The surface this binder covers is mostly loops, rich in prolines and aromatic rings, with a neighbouring helix that offers positively charged side chains. It belongs to a flavodoxin-like domain-containing protein from Enterocloster citroniae. Against it lies a 64-residue minibinder, two helices joined by a long loop. Every structure and binding effect here is computed and would need experimental confirmation.

The target: MISAAVETGAKARNGKKILIACFSNTGNTLRVAKVIRRITGGTLCVIYPWQPYPSEYCKLKKQAEKEIRENHRPRLLPFETIPEGYDVIFIGTPCWRGRISPPAASFLERIQTDGKIVIPFCTHRGEERGCVEQDIAVLCPNAQVQAGFHVTNAGGDRIAEELESWIQGLQRQGMDKIK

The starting binder, our first working design: MEDGLTPEQRRFRRIQLEAYERLRKVAEKAFGDNEIINLENLSPEDRKAYKEILAEYRKPLLAD

Predicted structure:
Amino acid sequence: MISAAVETGAKARNGKKILIACFSNTGNTLRVAKVIRRITGGTLCVIYPWQPYPSEYCKLKKQAEKEIRENHRPRLLPFETIPEGYDVIFIGTPCWRGRISPPAASFLERIQTDGKIVIPFCTHRGEERGCVEQDIAVLCPNAQVQAGFHVTNAGGDRIAEELESWIQGLQRQGMDKIK
Amino acid sequence: MEDGLTPEQRRFRRIQLEAYERLRKVAEKAFGDNEIINLENLSPEDRKAYKEILAEYRKPLLAD
């Protein structure tokens, strides 16, 4: 059972197909996404903006502030998978200035989310109260947007246990819950 | 740290940027200025090349 769910990658134990879409500039958000993949057996889809962001924090911060202020939606490289075939979408983003990152926002605008469950997970440096769930609700008005998982950097030594507990909580609330 | 990256993050970023540039070259050749976001719209040859790059970097970037 567990082995079969992991091997298919596209299906959860309850028959729902799970996509884990993630933008990550320095790897923190991707590390969280990998643990979610291990727990759920979902398919990991990395979001690549056409132009990479700066690695240097000061340049990154300045560009992110400008792009968020301007509501920028960068062009993306081709997706690794076809998002329309999934029932549940985990969407991972760094939390920049309390907001969803422009690449993750661009991804959500380009896929069909009506009737789907959308589950945020966010990484941050601990500075900003995020409104990423609110940003996602605006981008996905006909989706069931869940309360997300928020973590500083890539989390601590207990990140796998924390994510397992969080995902179990979502399952008890019913991932098929109406928005 | 002046750039705010750990040694592990810096190593990840270098590998990511290498993969990134190779993926973008295939997409740019195939699409030019058109935004085509589905791999199925690539020619069989370009789709194969794109997927081979993804496979090459899966372990260093995406492995558990």
């Amino acid at each position: 059972m567990i082995s079969a769910a992991v091997e298919t990658g596209a299906k959860a134990r309850n028959g729902k197909k799970i996509l884990i879409a993630c933008f990550s500039n320095t790897g923190n958000t991707l590390r969280v996404a990998k643990v979610i993949r291990r727990i759920t057996g979902g398919t990991l889809c990395v979001i690549y903006p056409w132009q990479p962001y700066p690695s240097e924090y000061c340049k990154l911060k300045k560009q992110a502030e400008k792009e968020i202020r301007e509501n920028h939606r960068p062009r993306l490289l081709p997706f690794e998978t076809i998002p329309e075939g999934y029932d549940v979408i985990f969407i991972g983003t760094p939390c920049w200035r309390g907001r969803i990152s422009p690449p993750a926002a661009s991804f959500l605008e380009r896929i069909q989310t009506d009737g789907k469950i959308v589950i945020p997970f966010c990484t941050h440096r601990g500075e900003e109260r995020g409104c990423v769930e609110q940003d996602i609700a605006v981008l996905c008005p006909n989706a069931q947007v869940q309360a997300g998982f928020h973590v500083t950097n890539a989390g601590g030594d207990r990140i796998a246990e924390e994510l397992e507990s969080w995902i179990q909580g979502l399952q008890r609330q019913g991932m098929d819950k109406i928005k | 740290m002046e750039d705010g990256l750990t040694p592990e993050q810096r190593r990840f970023r270098r590998i990511q940027l290498e993969a990134y540039e190779r993926l973008r070259k295939v997409a740019e050749k195939a699409f030019g200025d058109n935004e085509i976001i589905n791999l199925e719209n690539l020619s069989p040859e370009d789709r194969k090349a794109y997927k081979e790059i993804l496979a090459e970097y899966r372990k260093p970037l995406l492995a558990d």

Begin at the binder's C-terminus, where Asp64 forms a salt bridge with the target's Arg37. Should D64Y be considered a gain-of-binding mutant? No, it is predicted to lose binding. The tyrosine rests against the target's Arg31 instead, and binder Ala63 loses its backbone hydrogen bond to target Lys34. An acid probably suits this basic patch better and helps position the tail. We keep the aspartate.

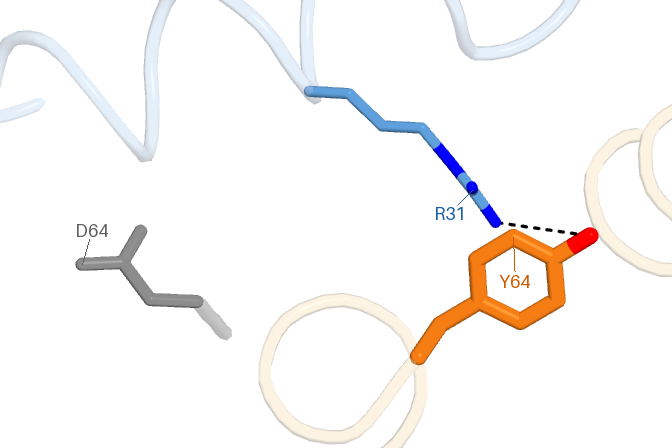
D64Y beside the target's Arg31, with the old binder laid onto the new pose, the old side chain gray, the new one orange and target residues blue. These views use one predicted model apiece and draw its polar contacts as dashes; a bond that most other predictions lack is treated as absent in the text.

In the binder's second helix, Tyr50 lies against the target's Pro78 and hydrogen-bonds to its backbone. Is Y50V predicted to bind more strongly? No, it appears to bind more weakly. Valine makes no lasting contact with the target, presumably because it has neither the ring's reach nor its hydroxyl. Tyr50 stays.

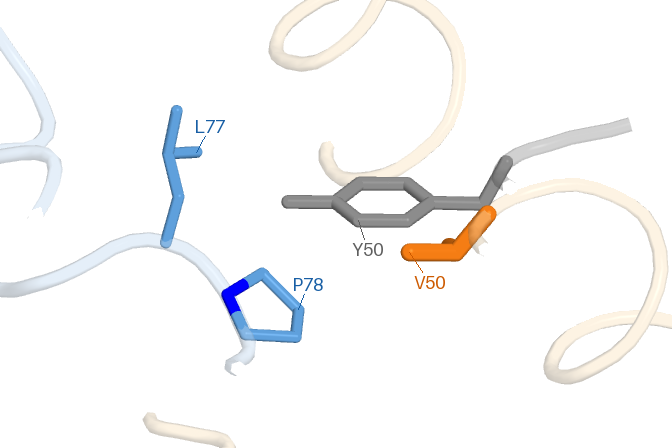
Y50V with the target's Leu77 and Pro78.

Tyr20, in the binder's first helix, touches the target's Tyr48, Pro49, Gln51, Pro52 and Leu77, and hydrogen-bonds to the Pro49 backbone. How would you characterise the outcome of Y20M? Predicted binding improves. Methionine gives up the hydrogen bond and keeps only Tyr48, Pro49 and Pro52, so a longer list of contacts need not mean a better fit. A flexible hydrophobic chain may settle among these rings more easily than another rigid ring does. This mutant becomes the working design.

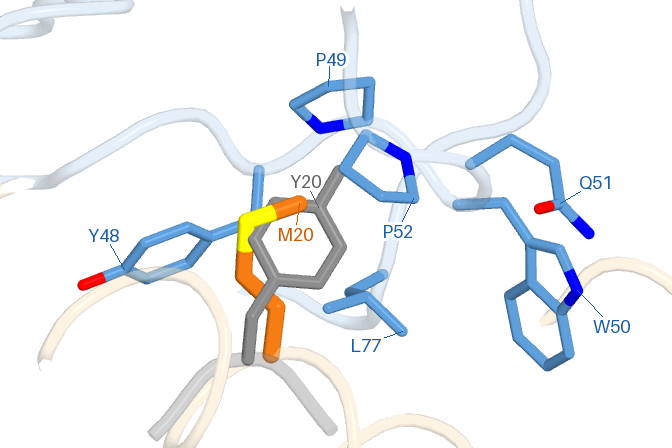
Y20M among the target's Tyr48, Pro49, Trp50, Gln51, Pro52 and Leu77.

In the binder's long loop, Asp33 makes a backbone hydrogen bond to the target's Arg75. Is D33N an improvement or a regression? Neither; it is modelled on par with the working design. Asparagine only grazes Arg75, which suggests that neither that bond nor the negative charge matters much. The swap is not kept.

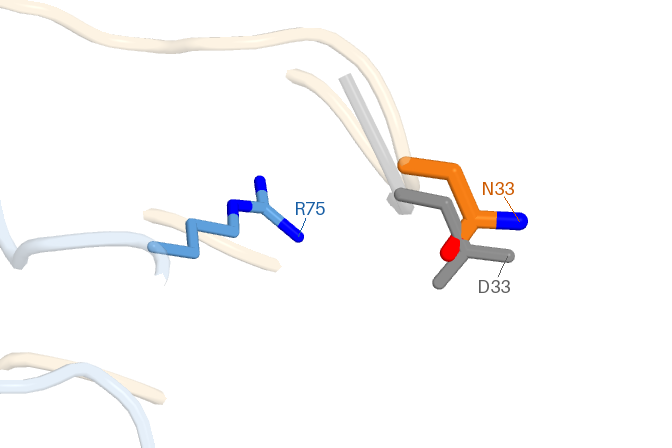
D33N near the target's Arg75.

Binder Lys25 sits in the first helix with no persistent target contact. How would you describe the impact of K25E on binding? Negligible, the prediction says. Glutamate finds no partner either, so the reversed charge probably goes unfelt across the interface. We stay with lysine.

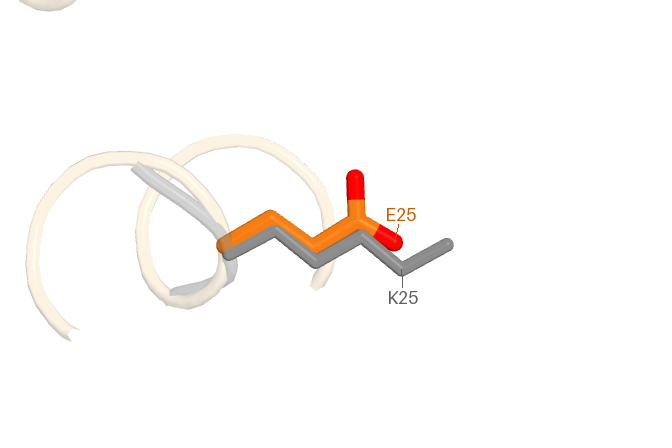
K25E, with no target residue close enough to be drawn.

Back in the long loop, binder Ile36 just brushes the target's Leu76 and Pro78. Does I36N leave affinity unchanged? No, predicted affinity actually rises. Asparagine itself hardly reaches Pro78, but its neighbour Glu35 gains a hydrogen bond to the backbone of target Leu76. Meanwhile, binder Leu39 loses a backbone bond with target Phe79, and binder Arg58 a salt bridge with target Glu80. The benefit looks indirect: replacing a little-used hydrophobic group with a polar one may let the loop settle differently. The working design now carries Y20M/I36N.

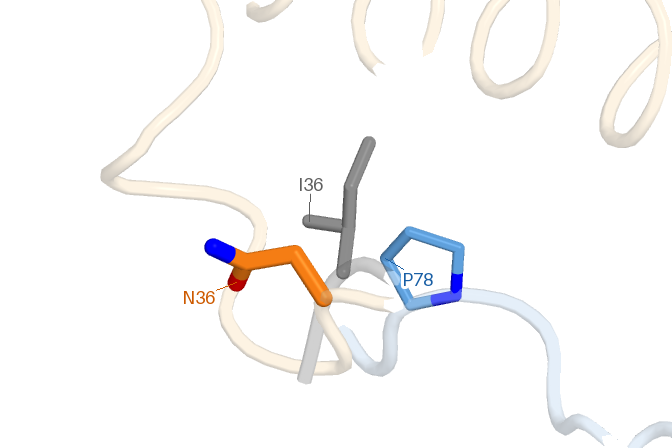
I36N beside the target's Pro78.

Arg13, in the binder's first helix, hydrogen-bonds to the backbones of the target's Asn25 and Tyr53 and to the side chains of Asn25 and Ser55, while leaning on Thr26. Does R13K count as a gain of binding? No, the computed effect is neutral. Lysine keeps the bonds to Asn25 and Tyr53 and simply rests against Ser55. Either long, positive hydrogen-bond donor seems to serve, and arginine remains.

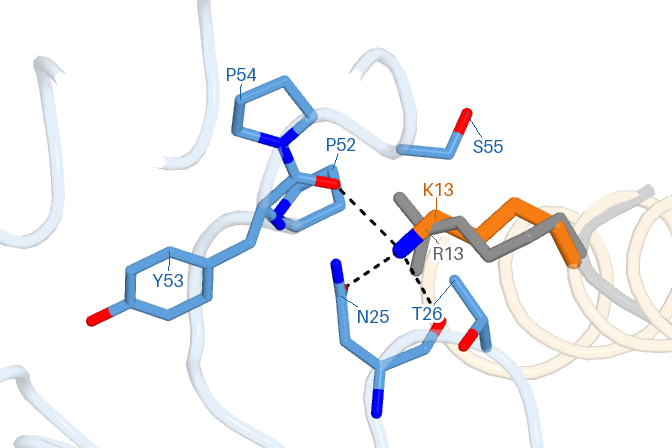
R13K with the target's Asn25, Thr26, Pro52, Tyr53, Pro54 and Ser55.

Binder Ile37, in the long loop, pairs backbone to backbone with the target's Phe79 and presses against Arg110. Should we expect I37A to bind more strongly? No, it is expected to bind more weakly. Alanine makes a backbone hydrogen bond to Arg110, but the Phe79 pairing disappears, and binder Glu35 loses both its salt bridge with Arg110 and its bond to Leu76. The isoleucine's bulk probably holds this stretch in place, so even backbone bonds can depend on a side chain. We retain Ile37.

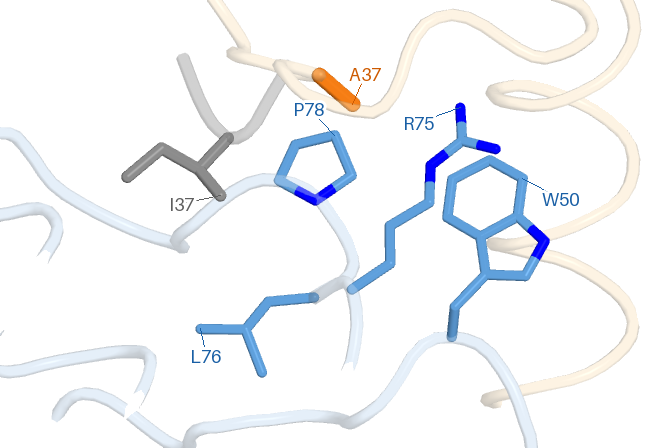
I37A with the target's Trp50, Arg75, Leu76 and Pro78, the old binder laid onto the new pose.

Now take the binder's Met20, nestled against the target's Tyr48, Pro49 and Pro52. What is the binding outcome of M20F? Impaired binding, by prediction. Phenylalanine touches the same residues, so the local contacts do not explain the drop, although the more distant bond from binder Glu35 to target Leu76 is lost. With both tyrosine and phenylalanine trailing methionine, a reasonable inference is that the site prefers a pliable side chain to an aromatic one. Methionine stays.

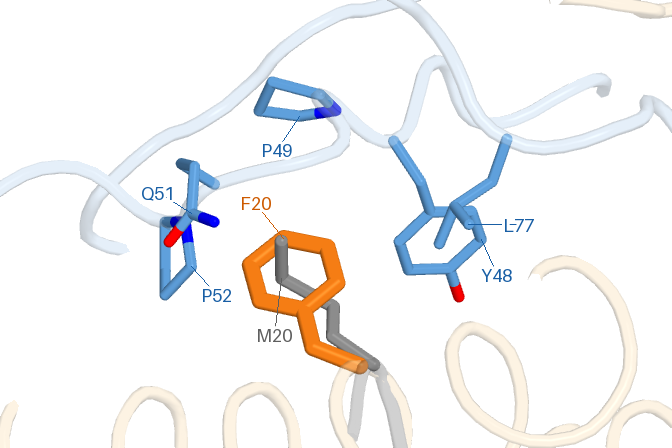
M20F among the target's Tyr48, Pro49, Gln51, Pro52 and Leu77.

Lys51, in the binder's second helix, has no regular partner on the target. Would K51E be a step forward or back? Neither; predicted binding is level. Glutamate also stays out of contact. In the tail, binder Leu62 leaves target Val46 and the salt bridge from Asp64 to target Arg37 lapses, so that bridge alone may not account for the earlier D64Y result. The working design is unchanged.

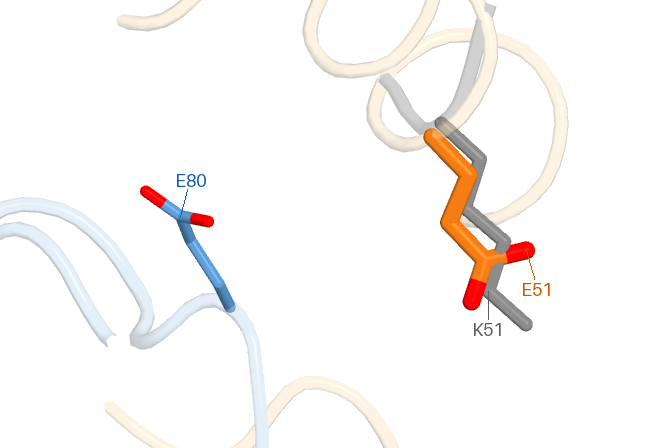
K51E with the target's Glu80.

Near the binder's N-terminus, Asp3 skims the target's Ser55, Glu56 and Tyr57. What impact would you expect from D3N? Most likely a negligible one, going by the model. Asparagine holds no steady contact, and the position seems too peripheral for its charge to count. Asp3 is left in place.

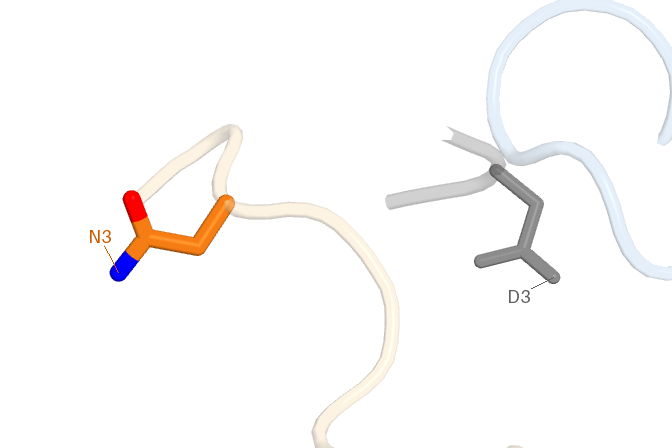
D3N, with the old binder laid onto the new pose and no target residue near enough to be drawn.

Leu23, in the binder's first helix, sits against the target's Tyr48 and Leu77. Does L23I leave affinity intact? No, predicted affinity drops sharply. Isoleucine keeps both contacts and even adds Pro78, but the binder's loop suffers: Glu35 loses its bond to target Leu76, and Ile37 its backbone pairing with target Phe79. Isoleucine branches closer to the backbone than leucine and is less comfortable in a helix, so it may shift the packing enough to dislodge the loop. We keep leucine.

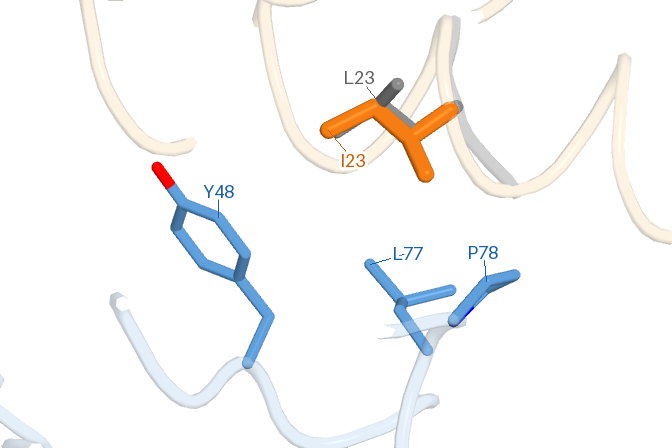
L23I against the target's Tyr48, Leu77 and Pro78.

Return to binder Tyr50, which in the Y20M/I36N design still touches the target's Pro78 and bonds to its backbone. Is Y50V a gain-of-binding mutant in this setting? No, the prediction is a loss. Valine does reach Pro78 this time but cannot supply the hydrogen bond. Binder Glu35 also loses its bond to target Leu76, and binder Arg13 its bond to target Ser55. Valine falls short in both backgrounds, which suggests that touching the proline is no substitute for tyrosine's ring and hydroxyl. The swap is set aside.

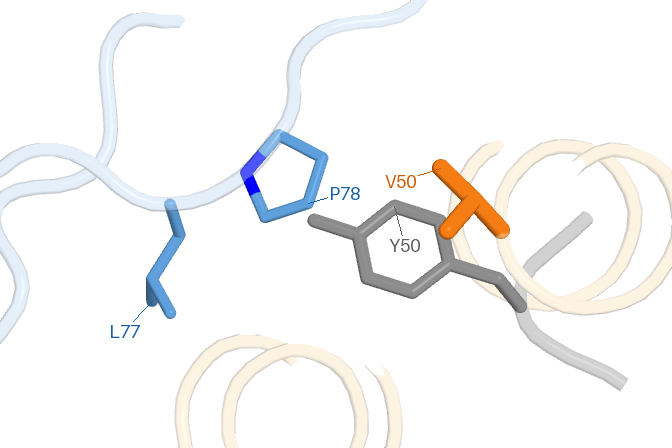
Y50V in the Y20M/I36N design, with the target's Leu77 and Pro78.

Arg24, in the binder's first helix, lies along the target's Trp50 and Leu77. Is R24H predicted to bind more tightly? No, it appears comparable. Histidine preserves both contacts and adds a hydrogen bond to Trp50, while binder Arg58 regains its salt bridge with target Glu80, all without a net gain. Covering the tryptophan may be what matters, and either side chain can do it. Arginine stays.

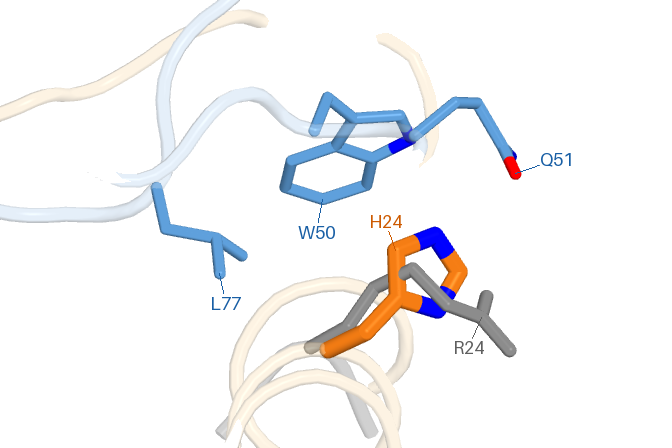
R24H with the target's Trp50, Gln51 and Leu77.

Asn38, in the binder's long loop, makes no sustained contact with the target. How would you characterise N38H? Computed binding is essentially unchanged. Histidine makes only glancing contact with the target's Pro78, probably too little to matter, and it is not carried forward.

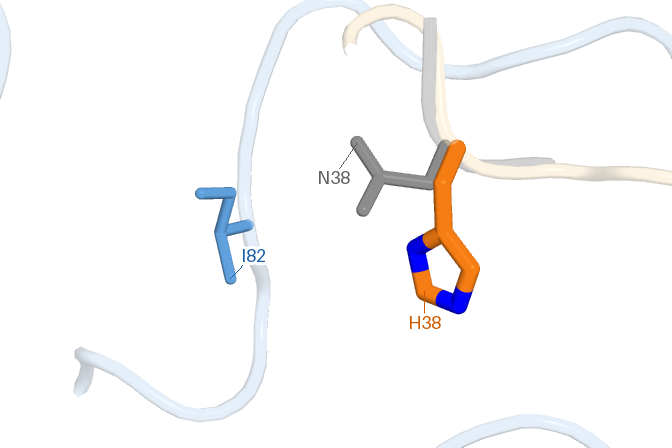
N38H with the target's Ile82.

The best design overall is therefore Y20M/I36N, predicted to bind far better than the starting binder and with a confidently modelled interface.

Its sequence: MEDGLTPEQRRFRRIQLEAMERLRKVAEKAFGDNENINLENLSPEDRKAYKEILAEYRKPLLAD

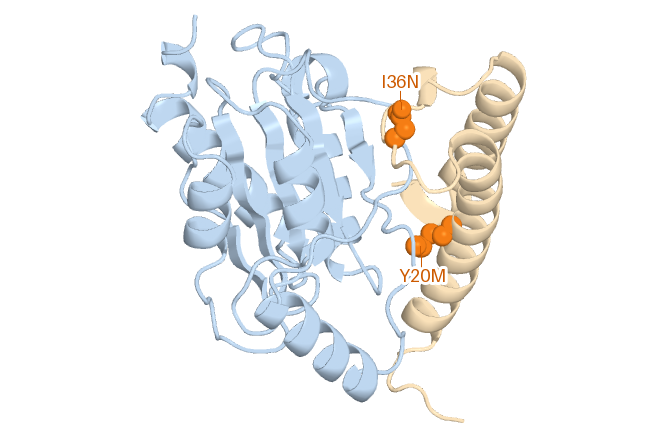
The whole final complex, with the target pale blue, the binder pale orange and the side chains that differ from the start as orange spheres.

So what does this target want from a binder? The predictions favor a first helix that lays well-fitted hydrophobic side chains on the target's Tyr48, Pro49, Pro52 and Leu77: flexible methionine at binder position 20 and leucine at 23. On the same helix, arginine or lysine at 13 supplies hydrogen bonds to the target's Asn25 and Tyr53, and arginine or histidine at 24 covers its Trp50.

In the binder's loop, they favor polar asparagine at 36 and bulky isoleucine at 37, with Glu35 reaching the target's Leu76 and Arg110. The Leu76 bond appears with I36N and vanishes in every later mutant predicted to be weaker, though no swap tests Glu35 directly. Further along, they favor tyrosine at 50 for the target's Pro78 and aspartate at 64 near its Arg37.

The swaps tried at binder positions 3, 25, 33, 38 and 51 make little predicted difference. The things to avoid are aromatic rings at 20, isoleucine at 23, shrinking the side chain at 37 or 50, and trading the terminal acid for tyrosine.